The target is a DUF3211 domain-containing protein from Thermofilum sp.

Target sequence: MQNFRLANPEALVDIYRRVAQEAAPAKNVSRGGADLRKLDEAGSNLELVITYVYKPGRFAKEKTVVAVVPVKRAENGVFVGEVGATVIRVLSMKKGNLEEEWSGSLEEAKAQLPEVVGAFEADMEALTKTLSKRS

Starting nanobody, numbered sequentially along the chain: QVQLVQSGGGLVQAGGSLRLSCAASVRIFSLLDMGWYRQAPGKQRELVADITSGGSTTYADSGKGRFTISRDNAKNTVYLQMNRLKPEDTAVYYCHARLPFNPNLHAWGQGTQVTVSS

Co-folded model of the target and the binder:
């Protein structure tokens, strides 16, 4: 997976939403939205957070899966999305409270959640192509 | 399991100030919308202030201009600064966390008493 680059991170979520709207359906996976988070006051460390809803079978419990992509300002001022450093988190309710059921690297998640990782990788490929394009 | 641990309440005279804190025991704090709610005796729990994972804030009319919500993602903590406190602000204050795109995924803090005397 290639990193994506952009000058203005404020546009990232809108661009992702357009990509996601045009995406092919993924089996057992729907897209729940995206957001961009600032981790420091300088705005140099951001996270692109993409939410998927995963239901692997009619009788399986629905799971919320969040892909957290680091987005960092490089020395030249351009922001770099480090797609390979994505952390996947599975969230659910247990006894009336939010629980992190599982978390892992993108590689680890590929074994556990292949359908979600497939959707994520397709989304990131499309996002990277859109951001690299002058049109 | 997400644990929200509150601190900072207590007894204060009218016109005084308090700062409430709510620390989350999870690495997912930066993903969560956080809020403060309050419940006075005999009343329903009501929103006081909300702050999204992206930092946008919303205030109920009862505390607008007097209360400020903020968050520190490095410390996994959300704060409520309460100024110019009035006796009608007396309530149990609750910290709340929710996932923005699935609000059924949520957690509550244990509650902290704020008592404002005249």
């Amino acid at each position: 997976m290639q990193n994506f680059r952009l000058a203005n991170p404020e546009a990232l979520v809108d661009i992702y939403r357009r990509v996601a709207q045009e995406a092919a359906p993924a089996k057992n996976v729907s897209r729940g939205g995206a957001d961009l988070r600032k981790l420091d006051e300088a705005g140099s460390n951001l996270e692109l957070v993409i939410t998927y809803v995963y239901k692997p079978g009619r009788f399986a419990k629905e799971k919320t899966v969040v892909a957290v992509v680091p987005v960092k300002r490089a020395e030249n001022g351009v922001f770099v999305g480090e797609v390979g450093a994505t952390v996947i988190r599975v969230l659910s309710m247990k006894k009336g409270n939010l629980e992190e059921e599982w978390s892992g690297s993108l590689e680890e998640a590929k074994a556990q959640l292949p359908e979600v990782v497939g959707a994520f990788e397709a989304d990131m490929e499309a996002l990277t192509k859109t951001l690299s394009k002058r049109s | 399991q997400v644990q929200l641990v509150q601190s900072g309440g207590g007894l204060v005279q009218a016109g005084g100030s308090l700062r409430l804190s709510c620390a989350a025991s999870v690495r997912i704090f930066s993903l969560l919308d956080m809020g403060w709610y309050r419940q006075a005796p005999g009343k329903q729990r009501e929103l006081v202030a909300d702050i999204t994972s992206g930092g946008s804030t919303t205030y109920a009319d009862s505390g607008k201009g007097r209360f400020t919500i903020s968050r520190d993602n490095a410390k996994n903590t959300v704060y409520l600064q309460m100024n110019r406190l009035k006796p009608e602000d007396t309530a149990v204050y609750y910290c709340h966390a929710r996932l923005p795109f699935n609000p059924n995924l949520h957690a509550w803090g244990q509650g902290t008493q704020v008592t404002v005397s005249s």

All structures and binding outcomes described here are computed predictions, and none has been measured.

The first design makes the change L105W in the binder's CDR3, and the predicted verdict is strongly destabilizing for binding. L105 lies against target T64, L91, S92, M93 and L98. The variant cannot be placed on the target with confidence, so its contacts are unknown. The large, rigid indole may not fit a space that leucine fills well. The starting nanobody remains the template, the best design so far and the one on which the next change is made.

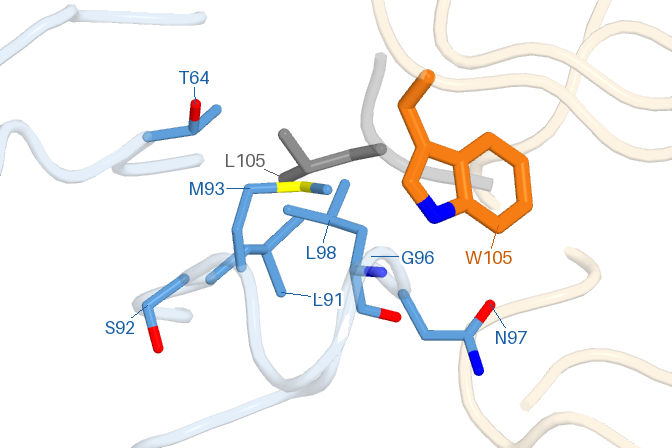
L105W is shown among target T64, L91, M93 and L98, with the old side chain gray, the new one orange and the target's residues blue. In every panel, a dashed line is a polar contact in that particular model; the text counts only contacts that most of the models share.

The predicted affinity of the L31P variant, set against the template, comes out behind. L31, in CDR1, rests on target R37 and V49, whereas the proline design yields no reliable binding geometry. Proline has a shorter reach than leucine and restricts the backbone, so it may both give up that packing and distort the loop. The template keeps L31.

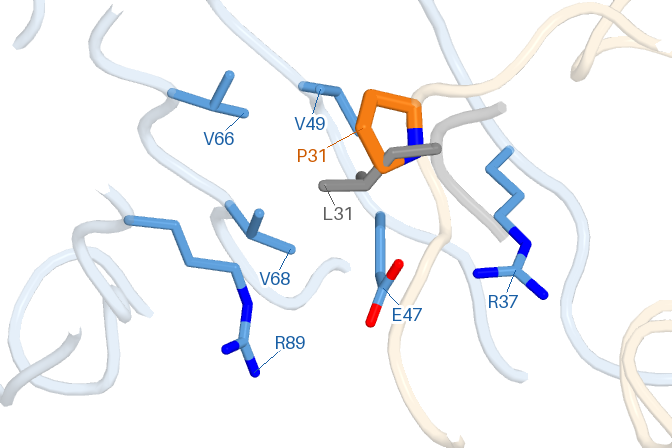
L31P is shown with target R37, E47, V49 and R89.

H106Q, in CDR3, is predicted to make the nanobody a looser binder than the template. H106 leans on target M93, and its backbone hydrogen-bonds to the backbone of target L98. How the variant sits on the target is uncertain. Glutamine could in principle make the same backbone bond, which suggests that the missing feature is the flat ring next to the methionine. The change is dropped.

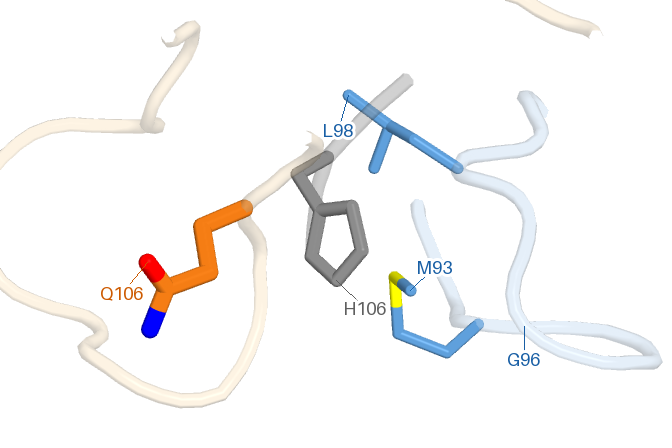
H106Q is shown beside target M93, G96 and L98.

G54D, in CDR2, is expected to make no difference to binding. G54 only grazes target D35, and the new aspartate finds no lasting partner on the target. An acid near D35 could be repelled, but this position seems peripheral enough for the side chain to stay clear. The template keeps its glycine.

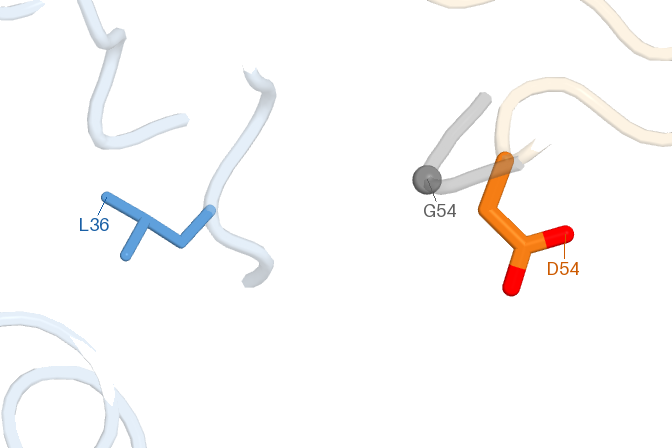
G54D is shown with target L36.

With H106Y, the modelled complex seems just as tightly bound. Tyrosine reproduces both the packing against target M93 and the backbone hydrogen bond to target L98. Taken with the glutamine result, this suggests that the position suits an aromatic ring but gains nothing from a larger one. The template keeps H106.

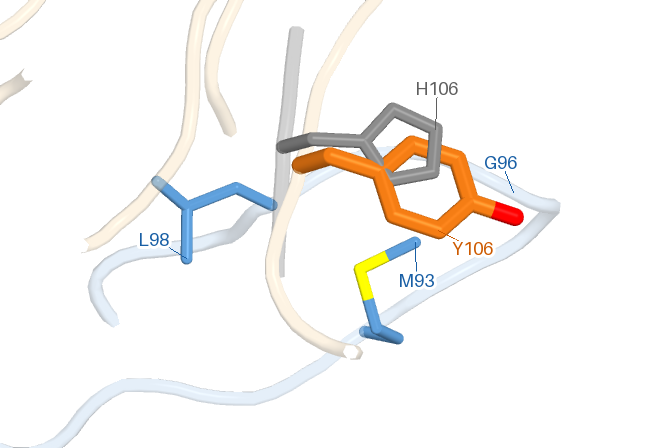
H106Y is shown beside target M93, G96 and L98.

The next change is A107L, in CDR3, and the predicted verdict is stabilizing for binding. Alanine hardly reaches target N97 and L98, while leucine packs against both. Binder V2 gives up its packing and backbone hydrogen bond with target L98, and binder Q3 now lies against target N97 and hydrogen-bonds to the L98 backbone. Binder I28 loses contact with target R89. The longer nonpolar side chain plausibly covers surface that alanine leaves open, though the rearrangement may also contribute. This design becomes the template.

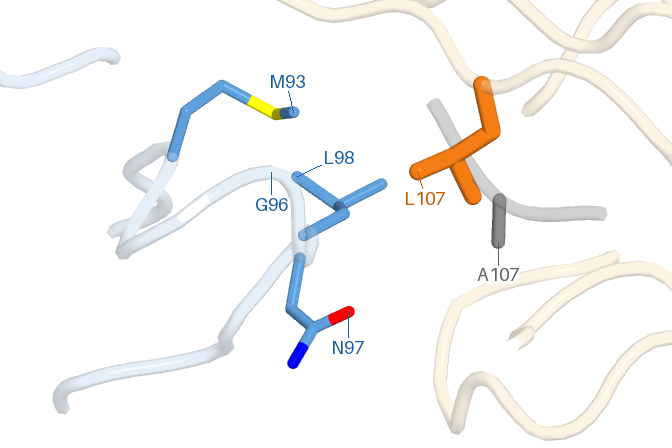
A107L is shown with target M93, G96, N97 and L98.

Set against the new template, the computed affinity of the F101V variant comes out behind. The ring of F101, in CDR3, lies along the target strand formed by G32, G33, A34 and D35. Valine touches only target G33 and T51. Binder L32 also loses contact with target L98, and binder L99 with target L91. Glycines and alanine leave a strand's backbone exposed, and a flat ring probably covers that surface better than a short, branched side chain. The change is not kept.

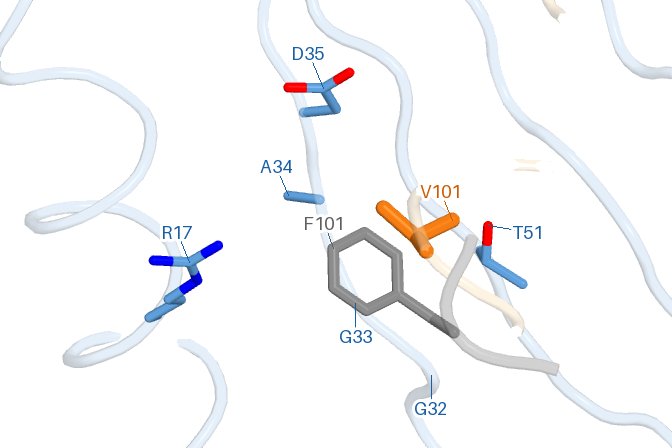
F101V is shown with target G32, G33, A34, D35 and T51.

L99I, in CDR3, is predicted to make the binder neither tighter nor looser. Leucine touches target T64, V66 and L91, and isoleucine retains only L91. Meanwhile binder L105 picks up contact with target L91, and binder L107 loses it with target N97. The contacts alone do not explain the even result, although both side chains are equally large and nonpolar. The template is unchanged.

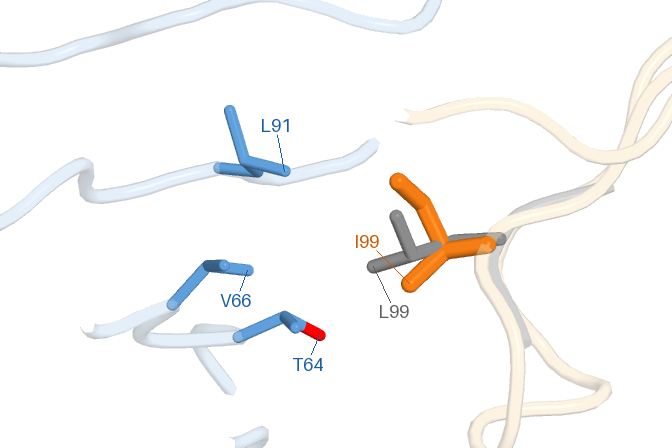
L99I is shown with target T64, V66 and L91.

S30R, in CDR1, probably makes no difference to binding, according to the prediction. The backbone hydrogen bond to target R37 survives, but serine's additional hydrogen bond to that residue goes. The new arginine forms a salt bridge with target E47 while bringing its positive charge close to target R37 and R89. Attraction and repulsion may roughly cancel. The template keeps S30.

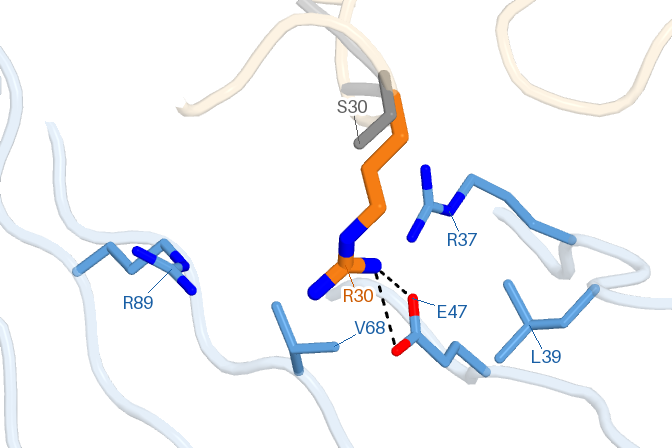
S30R is shown with target R37, E47 and R89.

With F101H, the modelled complex seems more tightly bound. Histidine still lies over target G32, G33 and A34, also touches target T51, and hydrogen-bonds to target D35 and the A34 backbone. Nearby, binder L105 trades contact with target S92 for L91. The imidazole appears to keep the advantage of a flat ring while offering polar partners that phenylalanine lacks. The template now carries F101H/A107L.

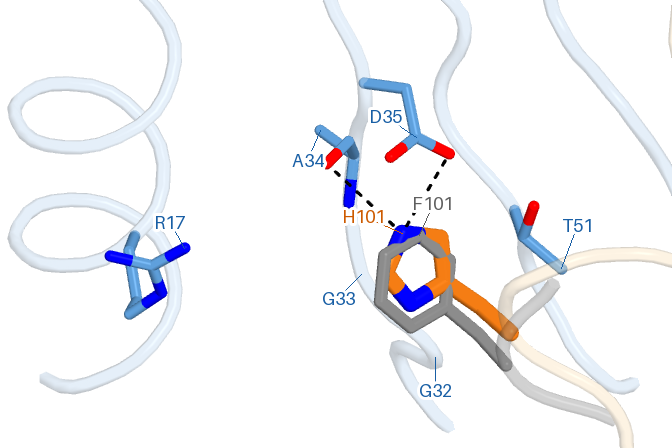
F101H is shown with target G32, G33, A34, D35 and T51.

For the change S53R, in CDR2, the predicted verdict is destabilizing for binding. In this template S53 only brushes target R37. Arginine forms a salt bridge with target D35 and lies against target R37 and V49, while binder L105 loses contact with target L91. The added contacts look attractive, but holding one arginine against another, together with the disturbance in CDR3, may cost more than they return. The change is dropped.

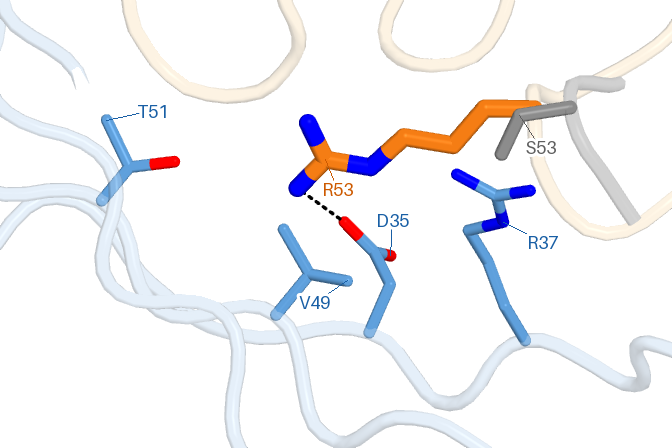
S53R is shown with target D35, R37, V49 and T51.

The predicted affinity of the L105W variant, now made on the F101H/A107L template, comes out behind. Tryptophan stays on target M93 and L98 but loses leucine's contacts with target T64 and L91. Binder R27 loses its salt bridge with target E100, and binder L99 and L107 come away from target V66 and N97 respectively, although binder L31 gains contact with target R89. This spread of losses fits the idea that the indole is too bulky and shifts the binder. The template keeps L105.

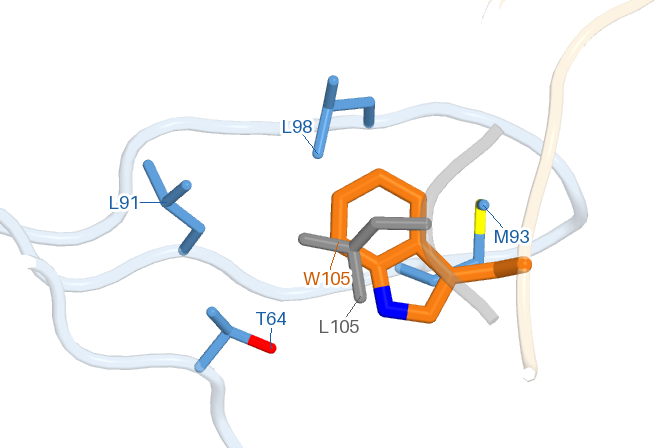
L105W is shown with target T64, L91, M93 and L98.

L107F is predicted to make the nanobody a looser binder than the template. Leucine covers target N97 and L98, whereas phenylalanine rests on target M93 and L98. The salt bridge from binder R27 to target E100 is lost, as is the contact of binder L99 with target V66. Since alanine also fares worse than leucine, the site seems to prefer an intermediate, aliphatic side chain. L107 stays.

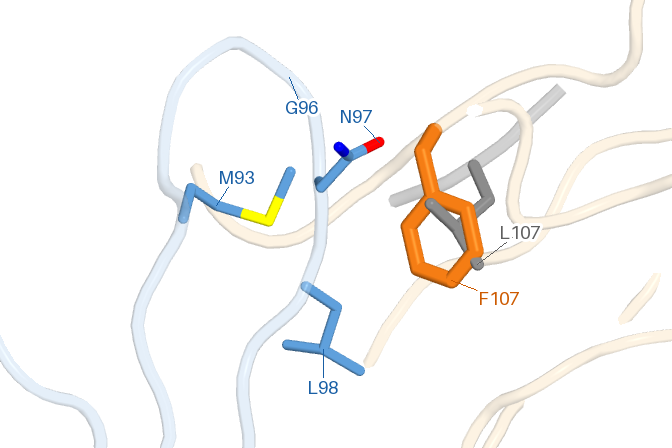
L107F is shown with target M93, N97 and L98.

L99I, repeated on the current template, is expected to make no difference to binding. Isoleucine again leaves target T64 and V66 and keeps target L91, this time also reaching target L98. Binder L32 loses its packing with that same L98, and binder H101 with target A34. The similar outcome on two templates suggests that this patch accepts either branching pattern. The template keeps L99.

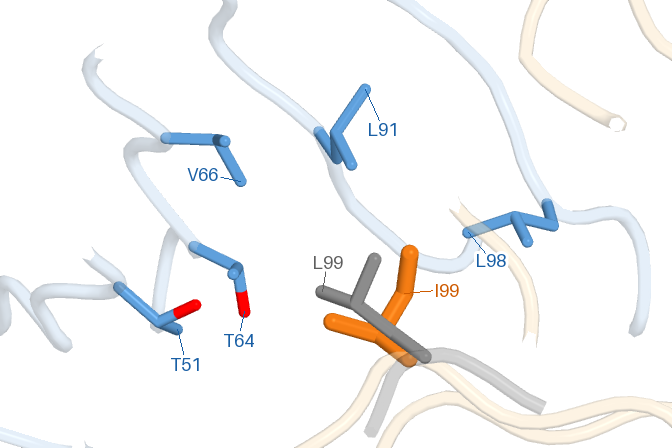
L99I is shown with target T64, V66, L91 and L98.

With S53L, the modelled complex seems more tightly bound. Where serine scarcely meets target R37, leucine settles against both target D35 and R37. Charged residues have carbon stems that a nonpolar side chain can cover, and leucine plausibly does so without the repulsion that arginine would bring. This design becomes the template.

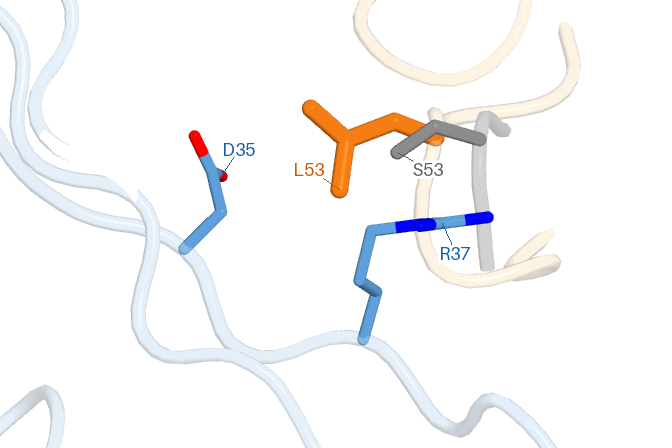
S53L is shown with target D35 and R37.

The best design overall is S53L/F101H/A107L. It is predicted to bind far better than the starting nanobody, with moderate confidence in the modelled interface.

Final sequence: QVQLVQSGGGLVQAGGSLRLSCAASVRIFSLLDMGWYRQAPGKQRELVADITLGGSTTYADSGKGRFTISRDNAKNTVYLQMNRLKPEDTAVYYCHARLPHNPNLHLWGQGTQVTVSS

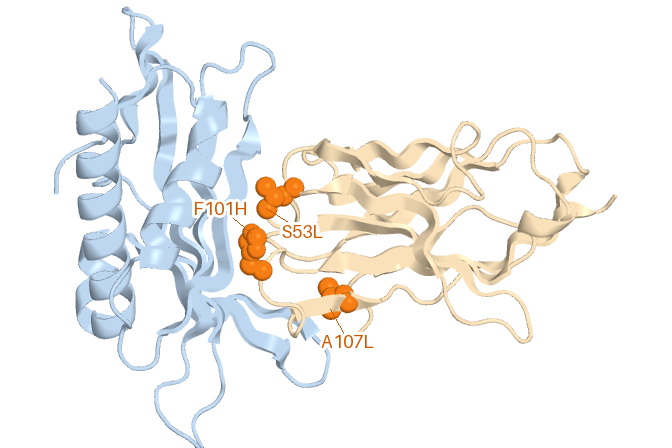
The whole final complex is shown with the target pale blue, the binder pale orange and the S53L/F101H/A107L side chains as orange spheres.

The predictions favor a binder whose CDR3 carries most of the interface. Aliphatic side chains at binder positions 99, 105 and 107 cover the target patch around T64, V66, L91, M93, N97 and L98, with leucine preferred at 105 and 107 and either leucine or isoleucine accepted at 99. Position 101 does best with histidine, a flat ring able to hydrogen-bond along the target strand from G32 to D35. Position 106 favors a ring in the starting nanobody, though it is not among the final design's contacts. Outside CDR3, leucine is favored at 53, while binder I28, L31 and L32 add nonpolar packing and binder Q3 and R27 add polar links to target L98 and E100. The predictions argue against tryptophan at 105, phenylalanine at 107, valine at 101, glutamine at 106, proline at 31 and arginine at 53. The charges tried at 30 and 54 bring no predicted gain.